# Tracing a nanobody interface on an ABC transporter ATPase

The target was an ABC transporter ATPase from Bacteroidota, possibly just one domain of it, and the binder was a 125-residue nanobody. All structures were predictions, and every effect on binding described here was calculated rather than measured.

Target sequence: MYVAFENISPSARVWVYQTERLLSSDETAFVGQYLQQQIEQWAAHGAPLLGAFQIIQNRFIIVAADEQQNAASGCSIDASGRWFKELGQHLNISFFDRSIAYFKGDTIETVEMLKIRGLVTSGEITPETPIVNTLVATVAEFQEKWTLPAGESWMARYFKQLV

Starting nanobody: QVQLVETGGGLVQAGGSLRLSCAASGRPIFVFTTAWFRQAPGTEREFVALIDVDGNIKYADSVKGRFVISRDNDKNMAYLQMNSLKSEDTAIYYCGATNFIFTSGSAPAKDIAYWGQGTQVTVSS

This is the structural model for those sequences.
């Protein structure tokens, strides 16, 4: 059952999907319409599951499920993964990109894990550089920690070597 | 930790203009949805305008065509240009920030994560 994101519990579980390229405006609208239809029919153990989503910066899709109404199951999580496989085939894009996203100025750039140190060394990533935290697991975490300064995140270890 | 500080409030005659400013510190303003709310005496805080991380802008119906929200990422500032002011616009104006995207025409105050202290706008008739 689809609800607006502001109507889902802060304790609701979230999953983050990341595209390998920016979605166009038309692609973003298509993804939103498709997800609303899928979430409307979303159920766990034969009972409706409350669900919501947000699409941010034409690249990140946050899917939320309210486990307090119906426990999200492996089947429910597999269902959302299948939605993004189907979307990916239709749009010719992966929704399972694992690159690290950071802000270069006010635009988002991505980098593979193995190349992060080069960007720290060059000064492109500093402790103050905002990064996108795709590891948020609840709506409350998303609200508070969607972006973090790199120095206040899991990336903090890259800056201790400079001291 | 995010701090928001509003400035630019004051006394203005009806039909006049003011520009409110919201200075952000701790984090860049461009990582948030930035919103303006206002509260008149004896009322609840009401939505005025927002600009999200994707640049989408929404206005309350009562201010459409008169108010313009903007931001300056280099200065870490958001602005509310208020034109054709009416006595009904008299309120304390608050700057707020959140990670949420709102697809409806407004944002609930409960979904704002960070608030400024507010600035008084008084419109005399």
């Amino acid at each position: 059952m689809y609800v607006a994101f502001e109507n889902i519990s802060p304790s609701a579980r979230v999953w983050v999907y990341q595209t390998e390229r920016l979605l166009s405006s038309d692609e973003t609208a298509f993804v939103g319409q498709y997800l609303q239809q899928q979430i409307e029919q979303w159920a766990a153990h034969g009972a409706p599951l409350l669900g919501a989503f947000q699409i941010i910066q034409n690249r990140f899709i946050i899917v939320a499920a309210d486990e307090q109404q119906n426990a999200a199951s492996g089947c429910s999580i597999d269902a959302s993964g299948r939605w993004f496989k189907e979307l990916g085939q239709h749009l010719n894009i992966s929704f399972f990109d694992r690159s690290i996203a950071y802000f270069k100025g006010d635009t988002i750039e991505t980098v593979e894990m193995l190349k992060i140190r080069g960007l720290v060394t060059s000064g492109e990533i500093t402790p103050e550089t905002p990064i996108v935290n795709t590891l948020v697991a609840t709506v409350a975490e998303f609200q508070e920690k969607w972006t973090l300064p790199a120095g206040e995140s899991w990336m903090a270890r890259y800056f201790k070597q400079l001291v | 930790q995010v701090q928001l500080v509003e400035t630019g409030g004051g006394l203005v005659q009806a039909g006049g203009s003011l520009r409110l400013s919201c200075a952000a510190s701790g984090r860049p303003i461009f990582v948030f949805t930035t919103a303006w709310f206002r509260q008149a005496p004896g009322t609840e805080r009401e939505f005025v305008a927002l600009i999200d991380v994707d640049g989408n802008i929404k206005y309350a119906d009562s201010v459409k065509g008169r108010f313009v929200i903007s931001r300056d990422n280099d200065k870490n500032m958001a602005y509310l240009q208020m034109n054709s002011l009416k006595s009904e616009d008299t309120a304390i104006y608050y700057c707020g920030a959140t990670n949420f995207i709102f697809t409806s025409g407004s944002a609930p105050a409960k979904d704002i994560a960070y608030w400024g202290q507010g600035t008084q706008v008084t419109v005399s008739s």

Residues are numbered sequentially along each chain, not by an antibody scheme.

The starting design touched the target with all three binding loops. In CDR1, Arg27 hydrogen-bonded to the backbone of target Thr147, while Pro28, Phe30 and Val31 covered a patch that included target Phe103 and Pro130. Val53 and Asp54 of CDR2 met target Gln57, and framework Asn73 bonded to target Asp106. In CDR3, Asn99 bonded to the backbone of target Phe142 and Gln143, Phe100 nestled among target Phe5, Val139, Phe142 and Gln143, and Ile101 rested on target Ile56.

Each mutant was made from, and compared with, the working design, meaning the best one up to that point.

## 1. Position 31

With p.Val31Ile in CDR1, the nanobody was less likely to bind, by the model. Valine had packed against target Phe103, Pro130 and Thr147, and isoleucine lost the Pro130 contact. Both side chains branch right beside the backbone, so the extra carbon may have been awkward to place. The starting design was kept.

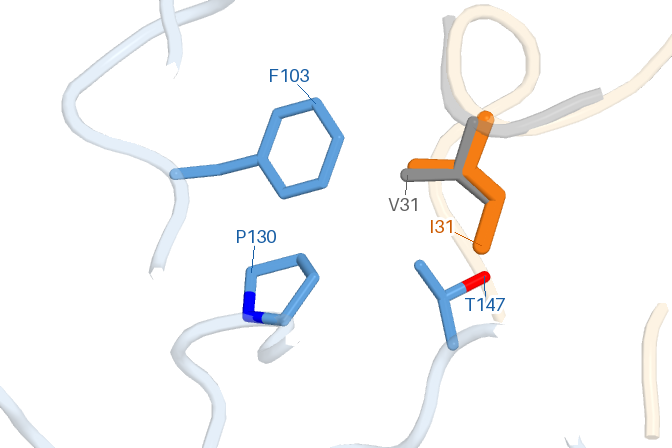
The p.Val31Ile substitution beside target Phe103, Pro130 and Thr147, with the old side chain gray, the new one orange and target residues blue. Throughout, dashed lines are the polar contacts of just the one model drawn; the text counts only contacts that most of the models share.

## 2. Positions 54, 98, 99 and 112

Combining p.Asp54Phe, p.Thr98Val, p.Asn99Phe and p.Ile112Ser made binding far less likely in the model, and no reliable arrangement of the complex emerged. Binder Asp54 and Asn99 had used their side chains to hydrogen-bond to the target backbone, which phenylalanine cannot do. Those losses seemed more probable causes than the changes at 98 and 112, which had only grazed target Gln143.

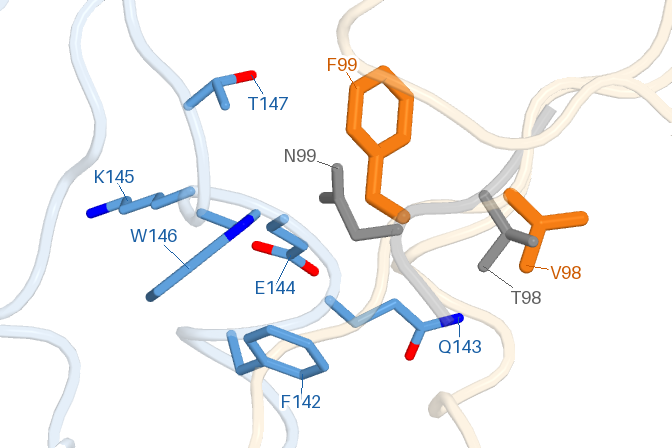
Substitutions p.Asn99Phe and p.Thr98Val, laid onto the earlier pose, near target residues 142 to 147.

## 3. Positions 27, 31, 99 and 113

The mutant carrying p.Arg27Gln, p.Val31Phe, p.Asn99Tyr and p.Ala113His was much less likely to bind, by the model. It could not be placed with confidence. Three compact residues in contact with the target had become rings, and the arginine reaching target Thr147 had been shortened. Crowding was a plausible explanation, but no single substitution could be blamed.

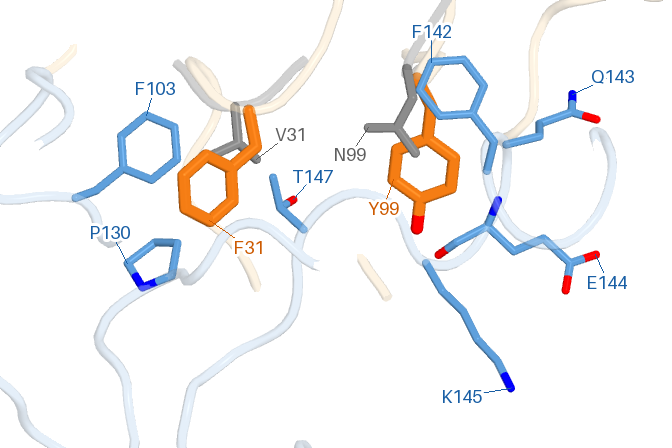
Substitutions p.Asn99Tyr and p.Val31Phe, overlaid on the earlier pose, with target Phe103, Pro130, Gln143 and Thr147 among the residues drawn.

## 4. Position 113

The model rated p.Ala113Leu, late in CDR3, more likely to bind. Alanine had touched only target Gln143, whereas leucine also reached Glu144 in the same helix. Both target residues have nonpolar stems beneath their polar tips, and covering these probably outweighed the loss of binder Asn99's bond to the backbone of target Phe142. This mutant became the working design.

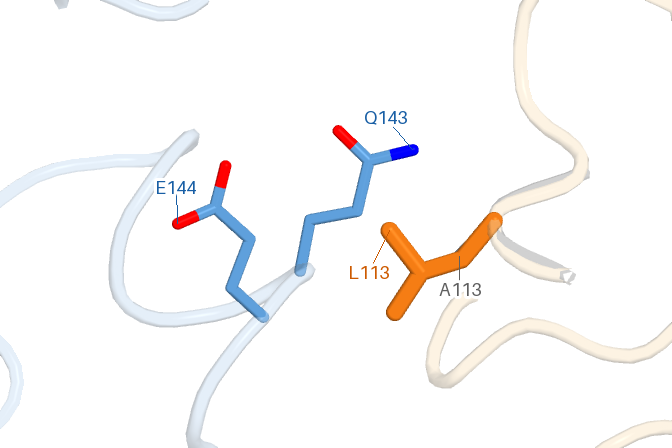
The p.Ala113Leu substitution next to target Gln143 and Glu144.

## 5. Positions 30, 99, 100 and 101

Together, p.Phe30Arg, p.Asn99Ser, p.Phe100Ser and p.Ile101His left the nanobody far less likely to bind, by the model. No dependable pose was found. The binder's two phenylalanines had lain against the target's aromatic rings, and its isoleucine against target Ile56. Making all three polar presumably removed much of the hydrophobic contact, while serine at 99 offered less reach than asparagine.

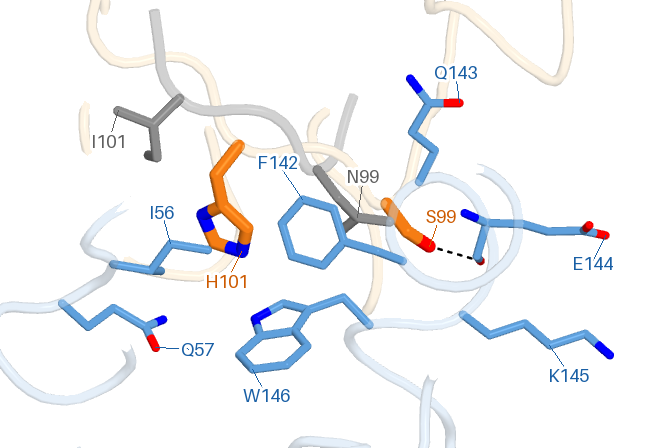
Substitutions p.Asn99Ser and p.Ile101His with target Ile56, Gln57 and residues 142 to 146.

## 6. Positions 31, 54, 110 and 111

The modelled likelihood of binding fell steeply with p.Val31Met, p.Asp54Val, p.Lys110Asn and p.Asp111Asn. Methionine kept valine's partners, and binder Asn111 took up the bonding to target Glu6's backbone that Lys110 had provided. Valine at 54, however, could not replace aspartate's bond to target Gln57. Binder Val53, Asn73 and Pro28 also lost contacts, suggesting that this flank had loosened.

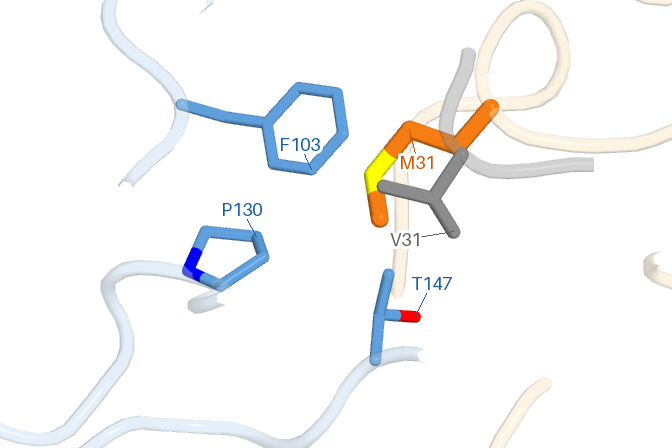
The p.Val31Met substitution against target Phe103, Pro130 and Thr147.

## 7. Positions 99, 103 and 111

Three CDR3 substitutions, p.Asn99Arg, p.Thr103Ser and p.Asp111Asn, gave a mutant more likely to bind, by the model. Arginine kept asparagine's contacts with target Gln143 and Trp146, packed against Phe142 and extended to hydrogen-bond with Thr147. Binder Arg27 exchanged its own bond to target Thr147 for a salt bridge with target Glu152.

Binder Asn111 bonded to the backbone of target Glu6, as Lys110 let go of it. A neutral amide may suit that acidic neighbor better than aspartate does. Binder position 103 had no lasting contact either way. The credit could not be divided, and all three substitutions entered the working design.

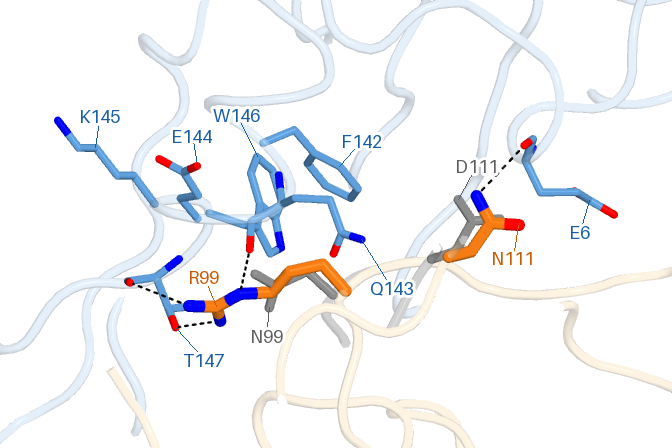
Substitutions p.Asn99Arg and p.Asp111Asn with target Glu6 and residues 142 to 147.

## 8. Position 28

By the model, p.Pro28Val in CDR1 lowered the likelihood of binding. Proline had packed against target Pro130, which valine only brushed. Next door, binder Arg27 lost target Pro149 and its salt bridge to Glu152. Proline's ring restricts the backbone, so it may have helped to position this part of the loop.

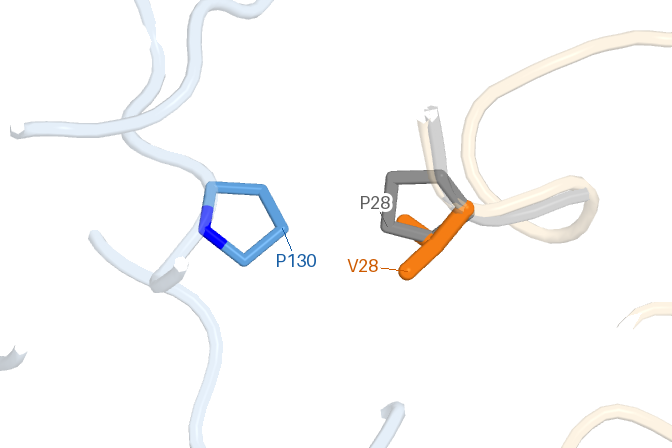
The p.Pro28Val substitution beside target Pro130.

## 9. Positions 53, 99 and 101

A mutant with p.Val53Ala, p.Arg99Asp and p.Ile101Arg came out far less likely to bind and had no trustworthy modelled pose. Aspartate is short and ordinarily cannot donate hydrogen bonds, making it a poor stand-in for arginine beside the target's backbone carbonyls. The mutant also put a charge where isoleucine had met target Ile56 and trimmed the side chain facing target Gln57. Any of these could have contributed.

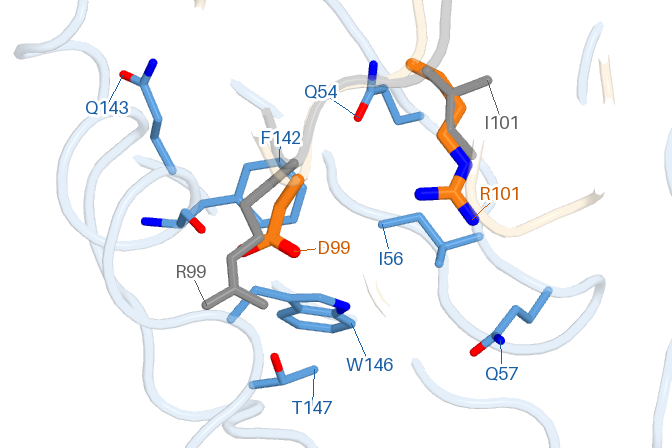
Substitutions p.Arg99Asp and p.Ile101Arg, with target Gln54, Ile56, Gln143 and Thr147 among the residues drawn.

## 10. Positions 53, 98, 104 and 111

Binding became much less likely, by the model, after p.Val53Asn, p.Thr98Gly, p.Ser104Leu and p.Asn111Lys. The complex had no well-defined arrangement. Binder Thr98 had bonded to target Gln143, and Asn111 had linked target Gln143 and Glu6. Glycine removed the hydroxyl and may have loosened CDR3, while lysine may have been too long for asparagine's place. The effects at 53 and 104 could not be separated from these.

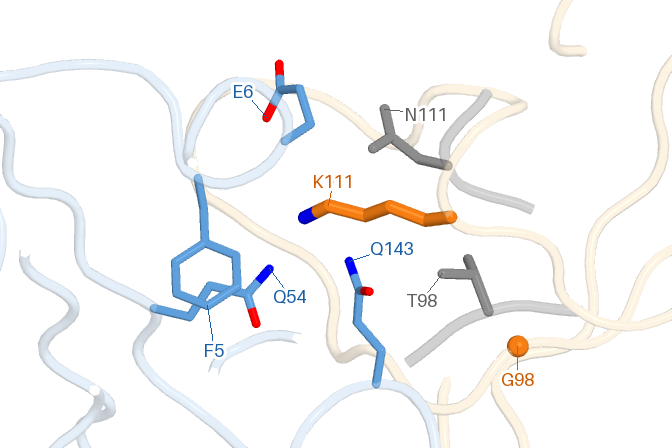
Substitutions p.Asn111Lys and p.Thr98Gly near target Phe5, Glu6, Gln54 and Gln143.

## 11. Position 102

On its own, p.Phe102Arg made the nanobody far less likely to bind in the model. Arginine packed against target Glu6, as phenylalanine had, but formed no salt bridge despite the opposite charges. Elsewhere, binder Thr98 and Arg99 lost hydrogen bonds to target Gln143, and Arg99 to the backbone of target Thr147. The ring may have supported CDR3's shape, since the local contact did not explain so large a drop.

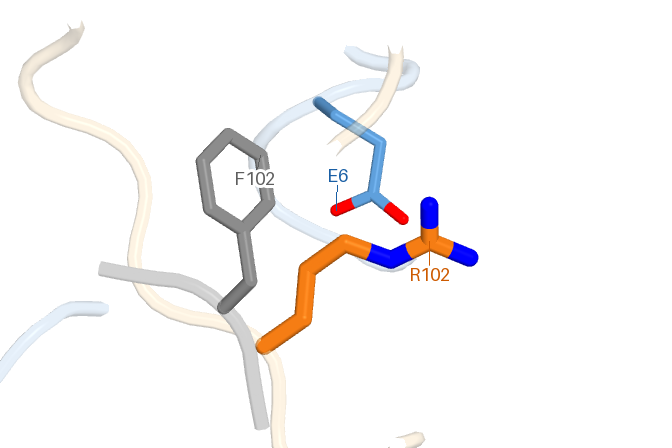
The p.Phe102Arg substitution beside target Glu6.

## 12. Positions 100, 101 and 102

The model judged the combination of p.Phe100Ser, p.Ile101His and p.Phe102Ile much less likely to bind, and could not settle on a pose. Serine was probably too small and polar to fill phenylalanine's place among target Phe5, Val139 and Phe142, and histidine was a less hydrophobic partner for target Ile56. Mutant 5 had shared these two substitutions and fared similarly, although neither mutant isolated them.

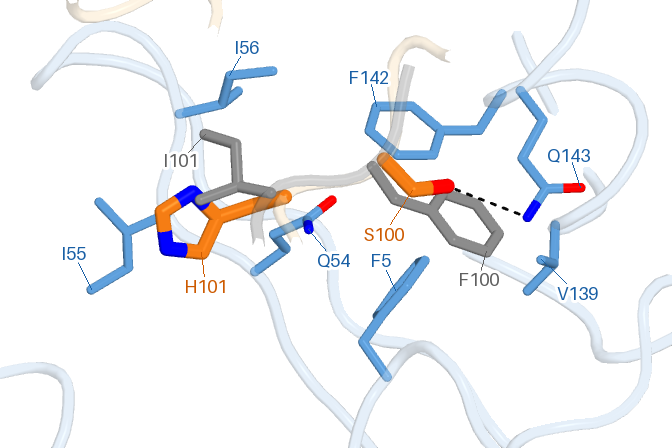
Substitutions p.Phe100Ser and p.Ile101His with target Phe5, residues 54 to 56, Val139, Phe142 and Gln143.

## 13. Positions 28, 99 and 100

With p.Pro28Trp, p.Arg99Tyr and p.Phe100Leu, binding was less likely, by the model. Tryptophan still touched target Pro130. Tyrosine lay along target residues 143 to 147 and bonded to Thr147, but lacked arginine's bonds to Gln143. Leucine kept most of phenylalanine's partners, except target Val139. Binder Thr98 and Asn111 also lost bonds to target Gln143, so a weaker hold on that residue may have contributed.

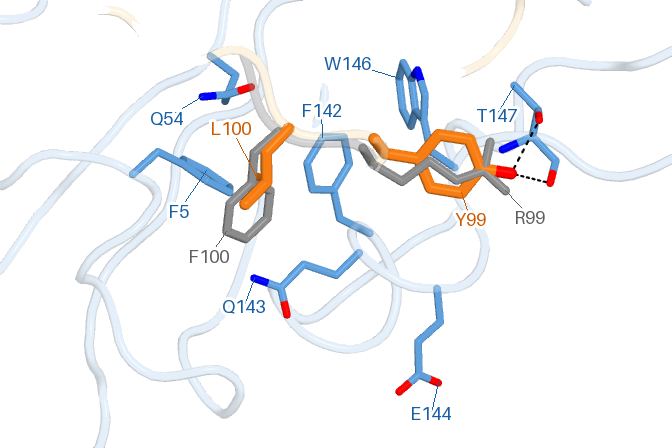
Substitutions p.Arg99Tyr and p.Phe100Leu, with target Phe5, Phe142, Gln143 and Thr147 among the residues drawn.

## 14. Positions 30, 31, 34 and 99

Introducing p.Phe30Tyr, p.Val31Leu, p.Thr34Ile and p.Arg99Asn raised the modelled likelihood of binding. Tyrosine kept the ring against target Phe103 and Asp106 and added a hydrogen bond to the backbone of target Gly105. Leucine retained all of valine's partners, including the target Pro130 that isoleucine had missed, perhaps because it branches farther from the backbone. Binder position 34 stayed clear of the target.

The restored Asn99 bonded to the backbone of target Phe142 and Gln143, and binder Arg27 returned from target Glu152 to Thr147. Arginine at 99 was therefore not required, though no individual contribution was isolated. All four substitutions were carried into the working design.

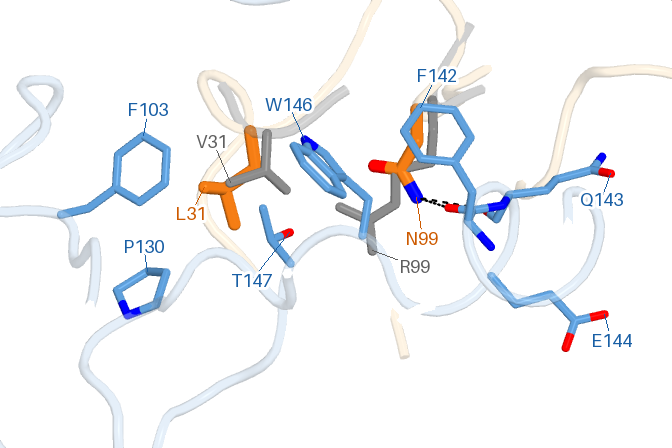
Substitutions p.Arg99Asn and p.Val31Leu, with target Phe103, Pro130, Phe142, Gln143 and Thr147 among the residues drawn.

## 15. Position 100

The single substitution p.Phe100Pro left the mutant far less likely to bind, by the model. Phenylalanine had contacted target Phe5, Glu6, Phe142 and Gln143, whereas proline touched Ile56 and Trp146 instead. Binder Ile101 shifted from target Ile56 to Phe5, and Leu113 lost target Glu144. Proline probably both underfilled the site and bent the loop.

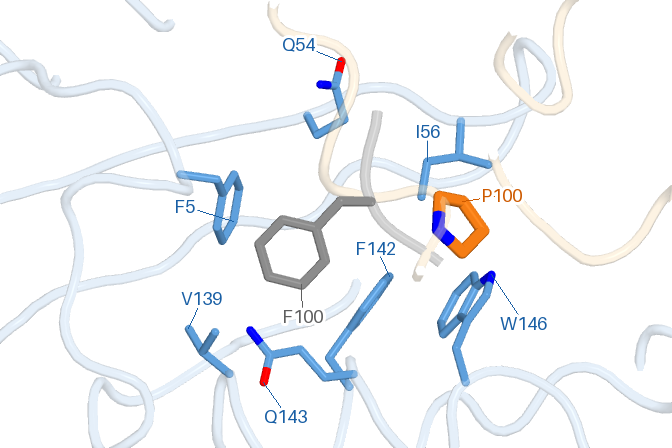
The p.Phe100Pro substitution among target Phe5, Gln54, Ile56, Val139, Phe142, Gln143 and Trp146.

## 16. Positions 104, 106 and 111

After p.Ser104Arg, p.Ser106Lys and p.Asn111Thr, the nanobody was about as likely to bind as before, by the model. Arginine gave up serine's bond to target Glu6 and merely skimmed target Tyr2, while position 106 remained marginal. Threonine preserved the bond to target Gln143, which came from the binder's backbone and so needed no particular side chain. The working design stayed unchanged.

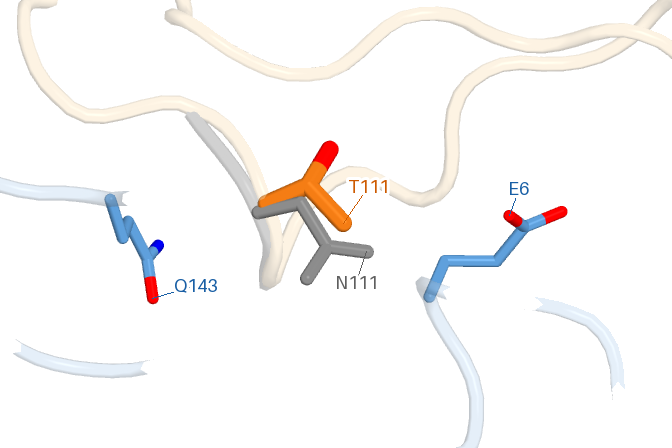
The p.Asn111Thr substitution with target Glu6 and Gln143.

## 17. Positions 30, 99, 106 and 110

The set p.Tyr30Lys, p.Asn99Met, p.Ser106Tyr and p.Lys110Tyr was much less likely to bind, according to the model, and the nanobody sat differently. Lys30 and Tyr106 made no stable contact, and Met99 lay against target Phe5 and Glu6. Binder Tyr110 occupied the target patch of Phe103, Pro130 and Thr147 formerly covered by CDR1. Losing the ring at 30 and the amide at 99 may have released the original pose.

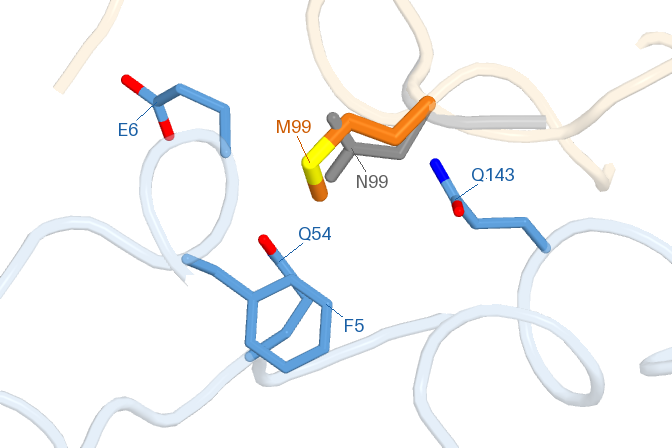
The p.Asn99Met substitution, with the old binder laid onto the new pose, near target Phe5, Glu6, Gln54 and Gln143.

## The resulting design

Mutant 14 was the best overall. By the model it was far more likely to bind than the starting design, and its interface was predicted with confidence. It carried p.Phe30Tyr, p.Val31Leu, p.Thr34Ile, p.Thr103Ser, p.Asp111Asn and p.Ala113Leu.

Final nanobody: QVQLVETGGGLVQAGGSLRLSCAASGRPIYLFTIAWFRQAPGTEREFVALIDVDGNIKYADSVKGRFVISRDNDKNMAYLQMNSLKSEDTAIYYCGATNFIFSSGSAPAKNILYWGQGTQVTVSS

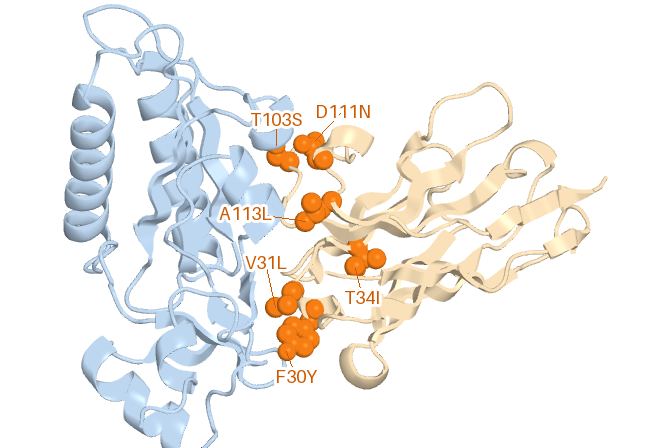
The final complex, with the target pale blue, the binder pale orange and side chains that differ from the start shown as orange spheres.

## What the target wants from a binder

The predictions favored a hydrophobic run in CDR3, with Phe100 against target Phe5 and Phe142, Ile101 on target Ile56, and Phe102 beside target Glu6. Next to it, they favored a hydrogen-bond donor at binder position 99, asparagine or arginine, able to reach the backbone around target Gln143. Leucine at 113 suited the side of that helix, and neutral residues served at 111.

In CDR1, the favored design had Arg27 bonding to target Thr147, proline at 28, and tyrosine at 30 and leucine at 31 covering target Phe103. Binder Asp54 and Asn73 supplied polar contacts to target Gln57 and Asp106, although neither was varied alone.

The clearest things to avoid, each predicted to hurt by itself, were proline at 100, arginine at 102, valine at 28 and isoleucine at 31. Grouped substitutions also argued against making positions 30, 100 and 101 small or strongly polar, or making 54 and 99 nonpolar. Adding positive charge near target Glu6 brought no predicted gain in any mutant that tried it.